# Fitting a minibinder to the charged loops of THEP1

How does a small helical protein hold on to a surface of loops, arginines and lysines? Charged side chains and exposed backbone are comfortable in water, so a binder has to repay them for any water it displaces. That is the problem at our site on the nucleoside-triphosphatase THEP1 from Pyrobaculum aerophilum.

Here is the target: MTWRERAELRIGISGMPGVGKTTLVLKIAELARSRVKVCGFVTVEVREGGTRIGFDVVDLANGRRMALARVGRGEPSVGKYVVNLEACNVISEALRRECDLKIIDEIGAMEFKCKNFGEDLQTALHTSPRVIATVHRNYIDIAKKLGLEIIWLTRENWGLVFRQLLIQLGLTQ

And here is our starting binder, 63 residues long: NMTFKEKIKAFKKAVSEAIDYLEDYLGGDDGVTNPADIPPKAMLKFLRELKEMLTAILKALDQ

Every structure here, and every verdict on whether a swap helps, hurts or preserves binding, is computed rather than measured.

The binder has two helices joined by a loop. Each round starts from the working design, meaning the best one so far. I always mark the target's residues as such, and all others are the binder's.

## The first helix

We begin with glutamate 23 to isoleucine and tyrosine 25 to tryptophan. Glu23 lies against the target's Lys80 and forms a salt bridge with it. Tyr25 rests on the target's Met16, Pro17 and Arg137, with backbone hydrogen bonds to its His136 and Arg137.

Against the target, this form is predicted to perform far worse, so we keep the start. No reliable pose emerges. The lost charge or the bulkier ring could be responsible, and we cannot separate them.

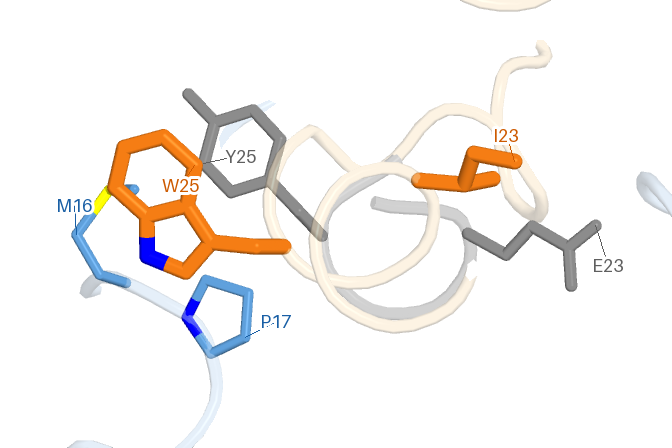
Tyrosine 25 to tryptophan and glutamate 23 to isoleucine, with the old binder overlaid on the new pose, old side chains gray, new ones orange, and the target's Met16 and Pro17 blue. Here and below, any dashes link polar atoms that lie close in one sampled model; a bond that most other predictions lack is treated as absent in the text.

## The loop and the second helix

Round two combines isoleucine 8 to valine, aspartate 30 to glutamate and proline 39 to methionine. Only Asp30 reaches the target, grazing its Ser77, Val78 and Gly79. With these swaps, the binder is predicted to rank alongside the working design, which stays. The longer Glu30 forms a salt bridge with the target's Lys113, and Gly31 gains a backbone hydrogen bond to its Asn138, without evident net benefit.

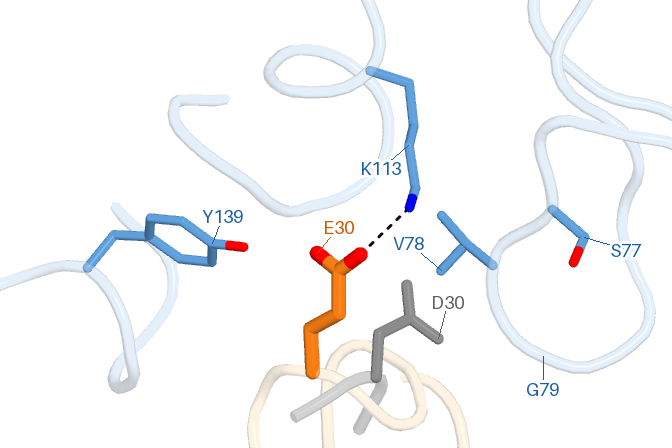
Aspartate 30 to glutamate, among the target's Ser77, Val78, Gly79, Lys113 and Tyr139.

Round three pairs the same aspartate 30 to glutamate with proline 40 to alanine, at a position with no lasting contact. The predicted change in binding is a slight increase, and we carry both forward. Glu30 now brushes the target's Lys113, Asn138 and Tyr139, while Ala40 stays clear. Alanine may suit the helix better than proline, but neither swap is tested alone.

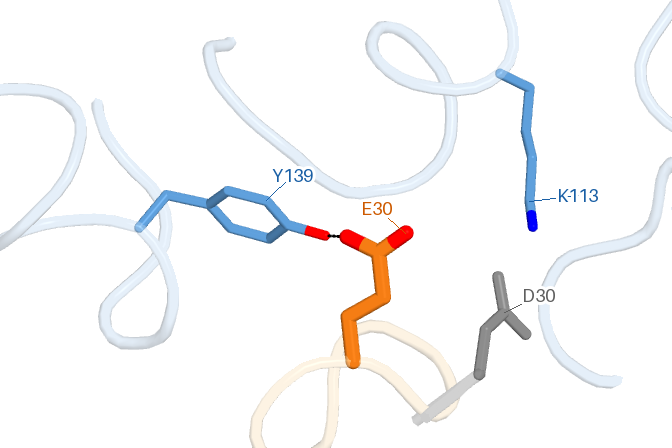
Aspartate 30 to glutamate near the target's Lys113 and Tyr139, with the old binder overlaid on the new pose.

Round four takes aspartate 62 to serine, at the end of the second helix, where it has no steady partner. The short version: no change in binding is expected, and we keep Asp62. Serine finds no partner either. Elsewhere contacts shuffle, with Asp20 trading the target's Arg47 for its Lys80, which suggests that some charge pairings are interchangeable.

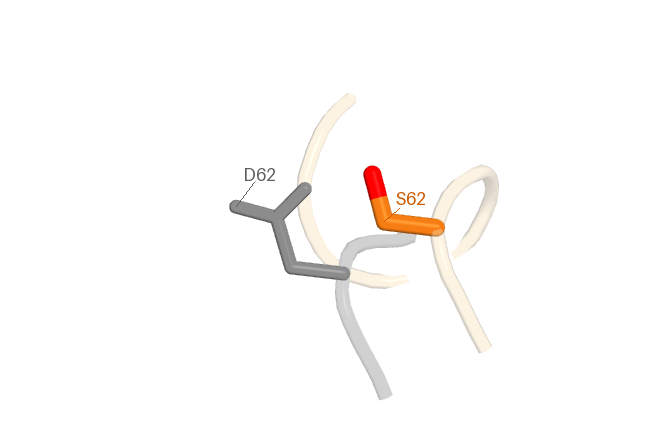
Aspartate 62 to serine, with no target residue near enough to draw.

Round five changes aspartate 29 to isoleucine, at a loop position with no regular contact. Introduce this swap and what you get is no shift in predicted binding, so the working design stands. Ile29 does settle against the target's Asn138 and Tyr139, but that extra packing apparently buys little.

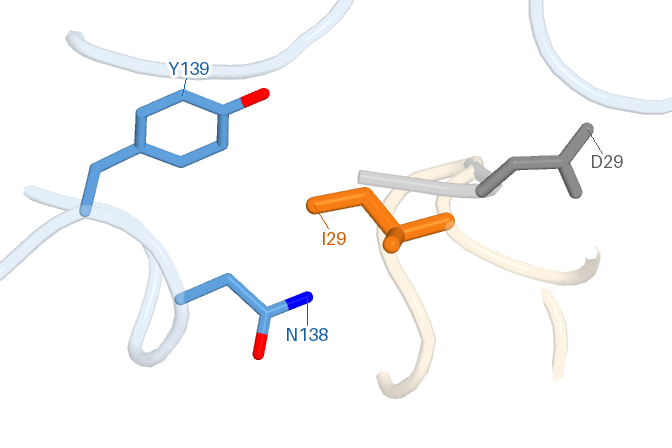
Aspartate 29 to isoleucine, beside the target's Asn138 and Tyr139.

## The acidic side chains of the helices

Round six makes three swaps: aspartate 20 to serine, glutamate 23 to tyrosine and aspartate 37 to tyrosine. In the working design, Asp20 pairs with the target's Arg47 and Arg52, Glu23 with its Arg52 and Lys80, and Asp37 with its Arg137.

As for this trio, the binder ends up far worse in predicted binding, and we discard it. The model cannot place it with confidence. Removing three acids that face positive charges is a plausible cause, though we cannot apportion the blame.

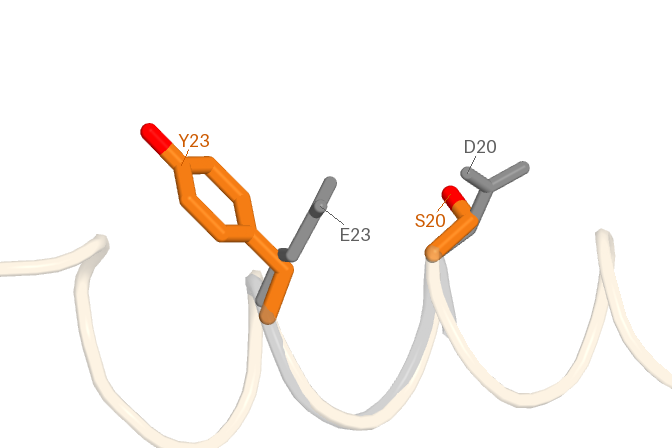
Glutamate 23 to tyrosine and aspartate 20 to serine, with the old binder overlaid on the new pose and no target residue near enough to draw.

## The rim of the interface

Round seven tries serine 16 to asparagine with aspartate 29 to isoleucine. Neither old residue holds a steady contact. Against the target, this form is computed to perform on a par with the working design, and we leave it aside. Asn16 just reaches the target's Thr51, and Ile29 leans on its Asn138. Both contacts seem too peripheral to matter much.

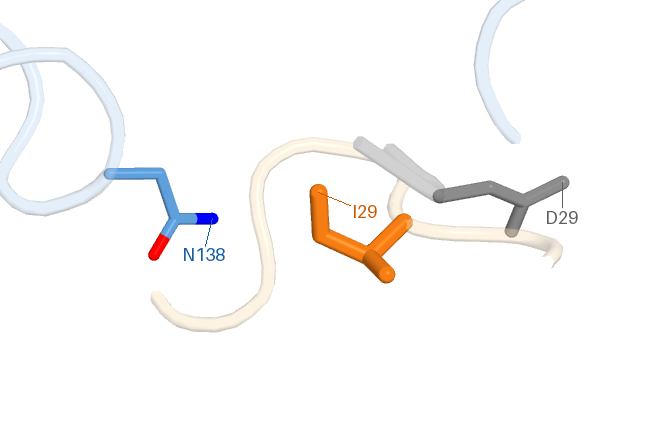
Aspartate 29 to isoleucine, next to the target's Asn138.

In round eight, aspartate 29 to isoleucine comes with arginine 48 to tyrosine and lysine 51 to serine. Asp29 has no partner, while on the second helix Arg48 skims the target's Lys80 and Lys51 its Thr51. With these swaps, the binder is predicted to rank above the working design, and all three go forward.

Tyr48 now lies against the target's Lys80, Ile29 only grazes its Asn138, and Ser51 is out of contact. We have removed two positive charges near a positive surface and offered a ring to lysine's hydrocarbon stem. Since Ile29 makes no evident difference in earlier rounds, the helix swaps are the likelier cause, though their shares are unknown.

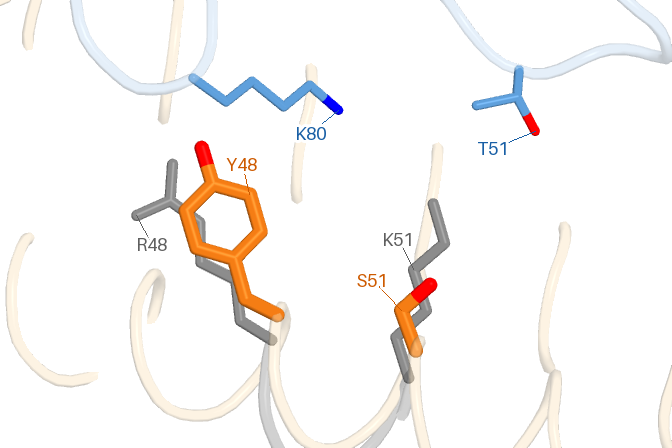
Arginine 48 to tyrosine and lysine 51 to serine, with the target's Thr51 and Lys80.

## The loop glycines

Round nine takes glycine 28 to proline. Gly28 lightly touches the target's Val78 and Ala109. The predicted change in binding is probably a decrease, so glycine stays. Pro28 presses on the target's Val78, and Glu30 gains a hydrogen bond to its Ser77, so the contacts don't explain a loss. Perhaps proline restricts the backbone in a way this loop dislikes.

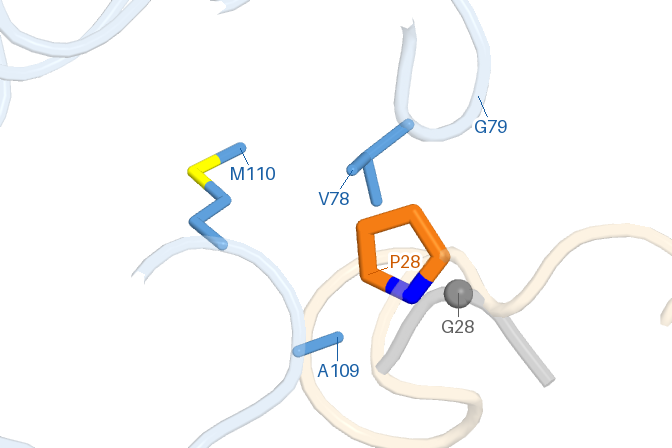
Glycine 28 to proline, near the target's Val78, Gly79, Ala109 and Met110.

Round ten changes glycine 31 to asparagine, where the glycine has no stable contact. The short version: slightly better binding is expected, and Asn31 joins the working design. It has no steady partner either, but its neighbour Glu30 gains a hydrogen bond to the backbone of the target's Gly79. The benefit may be indirect, through the shape of the loop.

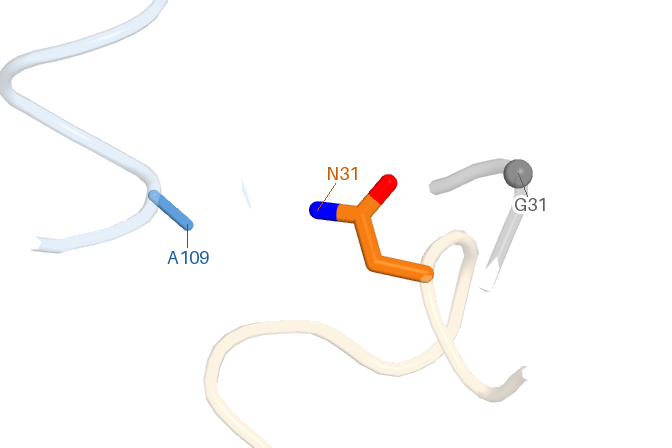
Glycine 31 to asparagine near the target's Ala109, with the old binder overlaid on the new pose.

## Along the first helix and around the loop

Round eleven brings lysine 13 to glutamine, serine 16 to asparagine and asparagine 34 to aspartate. Of these, only Ser16 meets the target, faintly, at its Thr51. Introduce the three and you get a slight decline in predicted binding, so none is kept. Asn16 hydrogen-bonds to the target's Thr51, Gln13 brushes its Gly50, and Asp34 stays clear. Nothing in those contacts accounts for the decline.

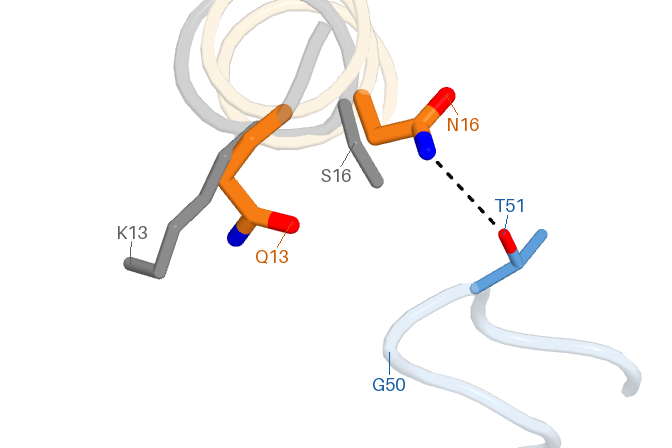
Serine 16 to asparagine and lysine 13 to glutamine, by the target's Gly50 and Thr51.

Round twelve is tyrosine 25 to phenylalanine, removing the hydroxyl from the ring that covers the target's Met16, Pro17 and Arg137. As for this swap, the binder is predicted to bind about as well as before, and we retain tyrosine. Phe25 preserves both the packing and the backbone hydrogen bonds, so the hydroxyl looks dispensable.

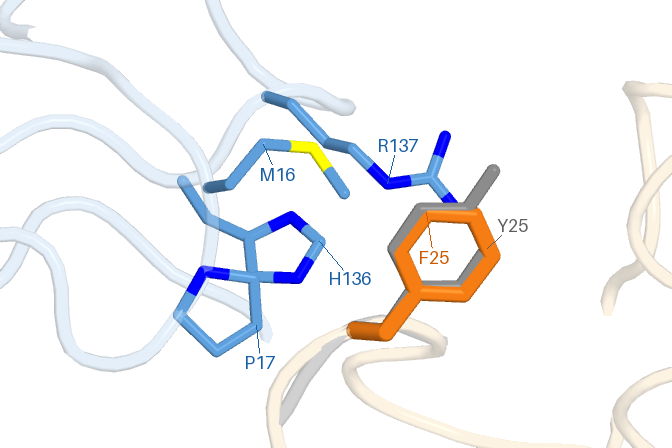
Tyrosine 25 to phenylalanine, with the target's Met16, Pro17, His136 and Arg137.

Round thirteen restores three starting residues: glutamate 30 to aspartate, asparagine 31 to glycine and tyrosine 48 to arginine. Glu30 bonds to the backbone of the target's Gly79, Tyr48 rests on its Lys80, and Asn31 has no partner. Against the target, this form is predicted to perform worse, and the working design stands.

Arg48 puts a positive charge beside the target's Lys80, Asp30 touches its Gly79 without the hydrogen bond, and Gly31 remains out of contact. Leu26 also loses its backbone bond to the target's Asn138. Repulsion and a rearranged loop may both contribute.

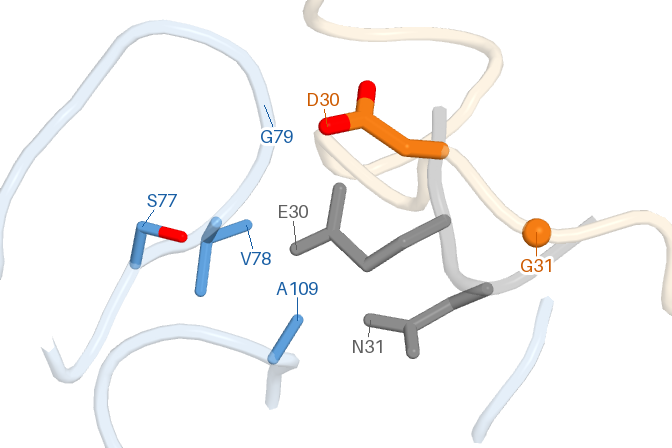
Glutamate 30 to aspartate and asparagine 31 to glycine, near the target's Ser77, Val78, Gly79 and Ala109.

Round fourteen tests asparagine 34 to aspartate alone, at a loop position that doesn't engage the target. With this swap, the binder is expected to rank level with the working design, so Asn34 stays. Asp34 makes no lasting contact either. That hints that the slight decline in round eleven involves the swaps at 13 or 16.

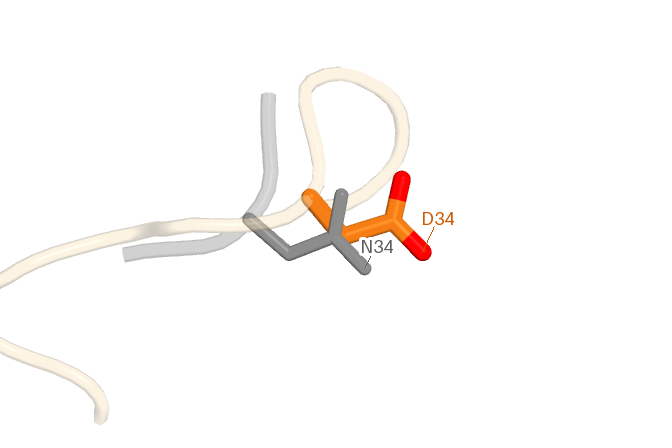
Asparagine 34 to aspartate, with no target residue close enough to show.

## The nonpolar patch

Round fifteen combines tyrosine 21 to phenylalanine with tyrosine 25 to isoleucine. Both rings sit on the target's Pro17, and Tyr25 also covers its Met16 and Arg137. The predicted change in binding is a decrease, and both tyrosines stay. Phe21 holds its contact. Ile25 keeps the backbone bonds and most of the packing, but no longer lies against the target's Arg137. A short, branched side chain may fit poorly here, although Phe21 could share the blame.

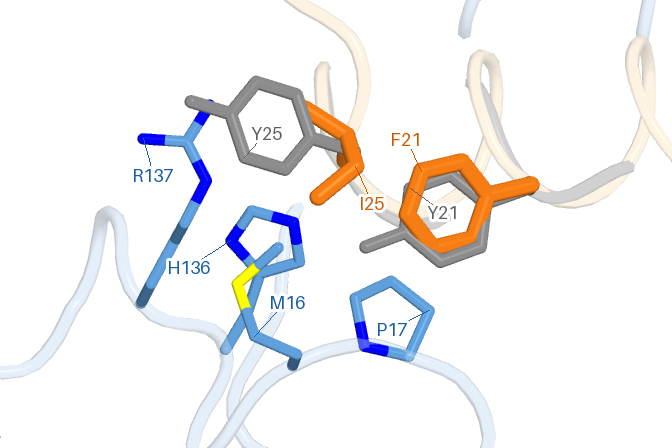
Tyrosine 25 to isoleucine and tyrosine 21 to phenylalanine, with the target's Met16, Pro17, His136 and Arg137.

Round sixteen takes that same tyrosine 25 to methionine. The short version: predicted binding is about unchanged, and we keep the working design. Met25 makes the same contacts as Ile25, likewise giving up the packing against the target's Arg137. So that loss alone cannot explain the previous round. Methionine is flexible and comfortable in a helix, and may adapt where isoleucine, branched next to the backbone, cannot.

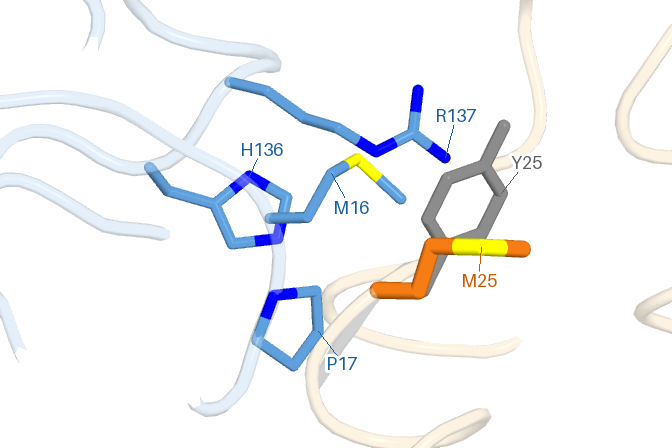
Tyrosine 25 to methionine, with the target's Met16, Pro17, His136 and Arg137.

## The salt bridges at positions 23 and 37

Round seventeen pairs glutamate 23 to tyrosine with aspartate 37 to tyrosine. By now Glu23 bridges the target's Arg52 and Lys80, and both touches and hydrogen-bonds to its Tyr81. Asp37 pairs with the target's Arg137. Introduce the two tyrosines and you get a large decline in predicted binding, so both are dropped. There is no trustworthy pose to inspect, even with Asp20 in place. Lost charge, added bulk or both may be at fault.

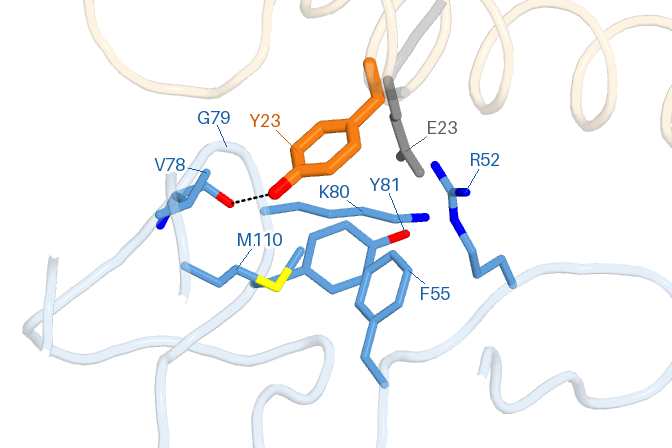
Glutamate 23 to tyrosine, among target residues including Arg52, Phe55, Lys80 and Tyr81.

Round eighteen changes aspartate 37 to isoleucine, replacing the acid that pairs with the target's Arg137. As for this swap, the binder ends up about where it was in predicted binding, and Asp37 stays. Ile37 makes no steady contact, and Tyr25 loses its hold on the target's Pro17 and His136. The salt bridge at 37 therefore looks optional. That points toward position 23 in the previous round, though a tyrosine at 37 could do harm of its own.

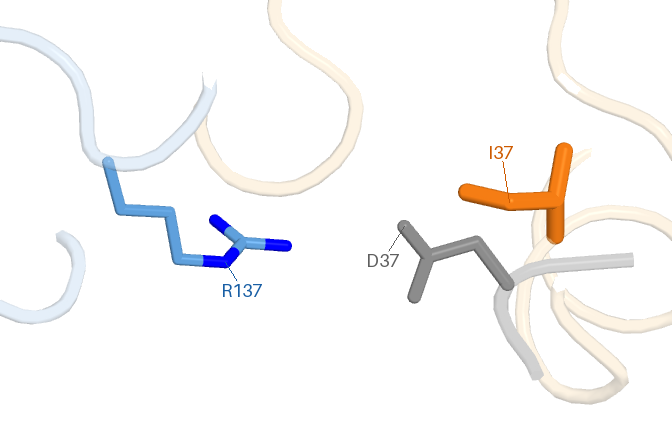
Aspartate 37 to isoleucine, beside the target's Arg137.

## The interface as a whole

The best design overall is the one from round ten: NMTFKEKIKAFKKAVSEAIDYLEDYLGGIENVTNPADIPAKAMLKFLYELSEMLTAILKALDQ

It carries Ile29, Glu30, Asn31, Ala40, Tyr48 and Ser51. It is predicted to bind far better than the start, with moderate confidence in the modelled interface.

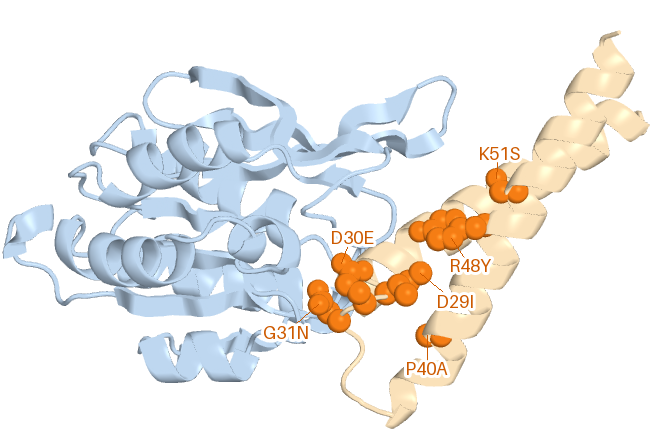
The whole final complex, with the target pale blue, the binder pale orange and the side chains that differ from the start as orange spheres.

So what does this target want? The predictions favor an acidic face on the first helix, with Asp20, Glu23 and Asp24 meeting the target's Arg47, Arg52 and Lys80. Glu23 is replaced in every large predicted loss, though never alone. Beside these acids, Tyr21 and Tyr25 cover the patch at the target's Met16 and Pro17, while positions 24 to 26 make backbone hydrogen bonds to its His136, Arg137 and Asn138. Position 25 accepts tyrosine, phenylalanine or methionine, and position 37 can do without its charge.

Around that core, the predictions favor Glu30 and Asn31 in the loop, and uncharged residues at 48 and 51, with Tyr48 against the target's Lys80. They argue against placing a positive charge beside that lysine, against stripping acids from the first helix, and probably against proline at 28. Tryptophan and isoleucine at 25 also deserve caution, although each appears only alongside another swap.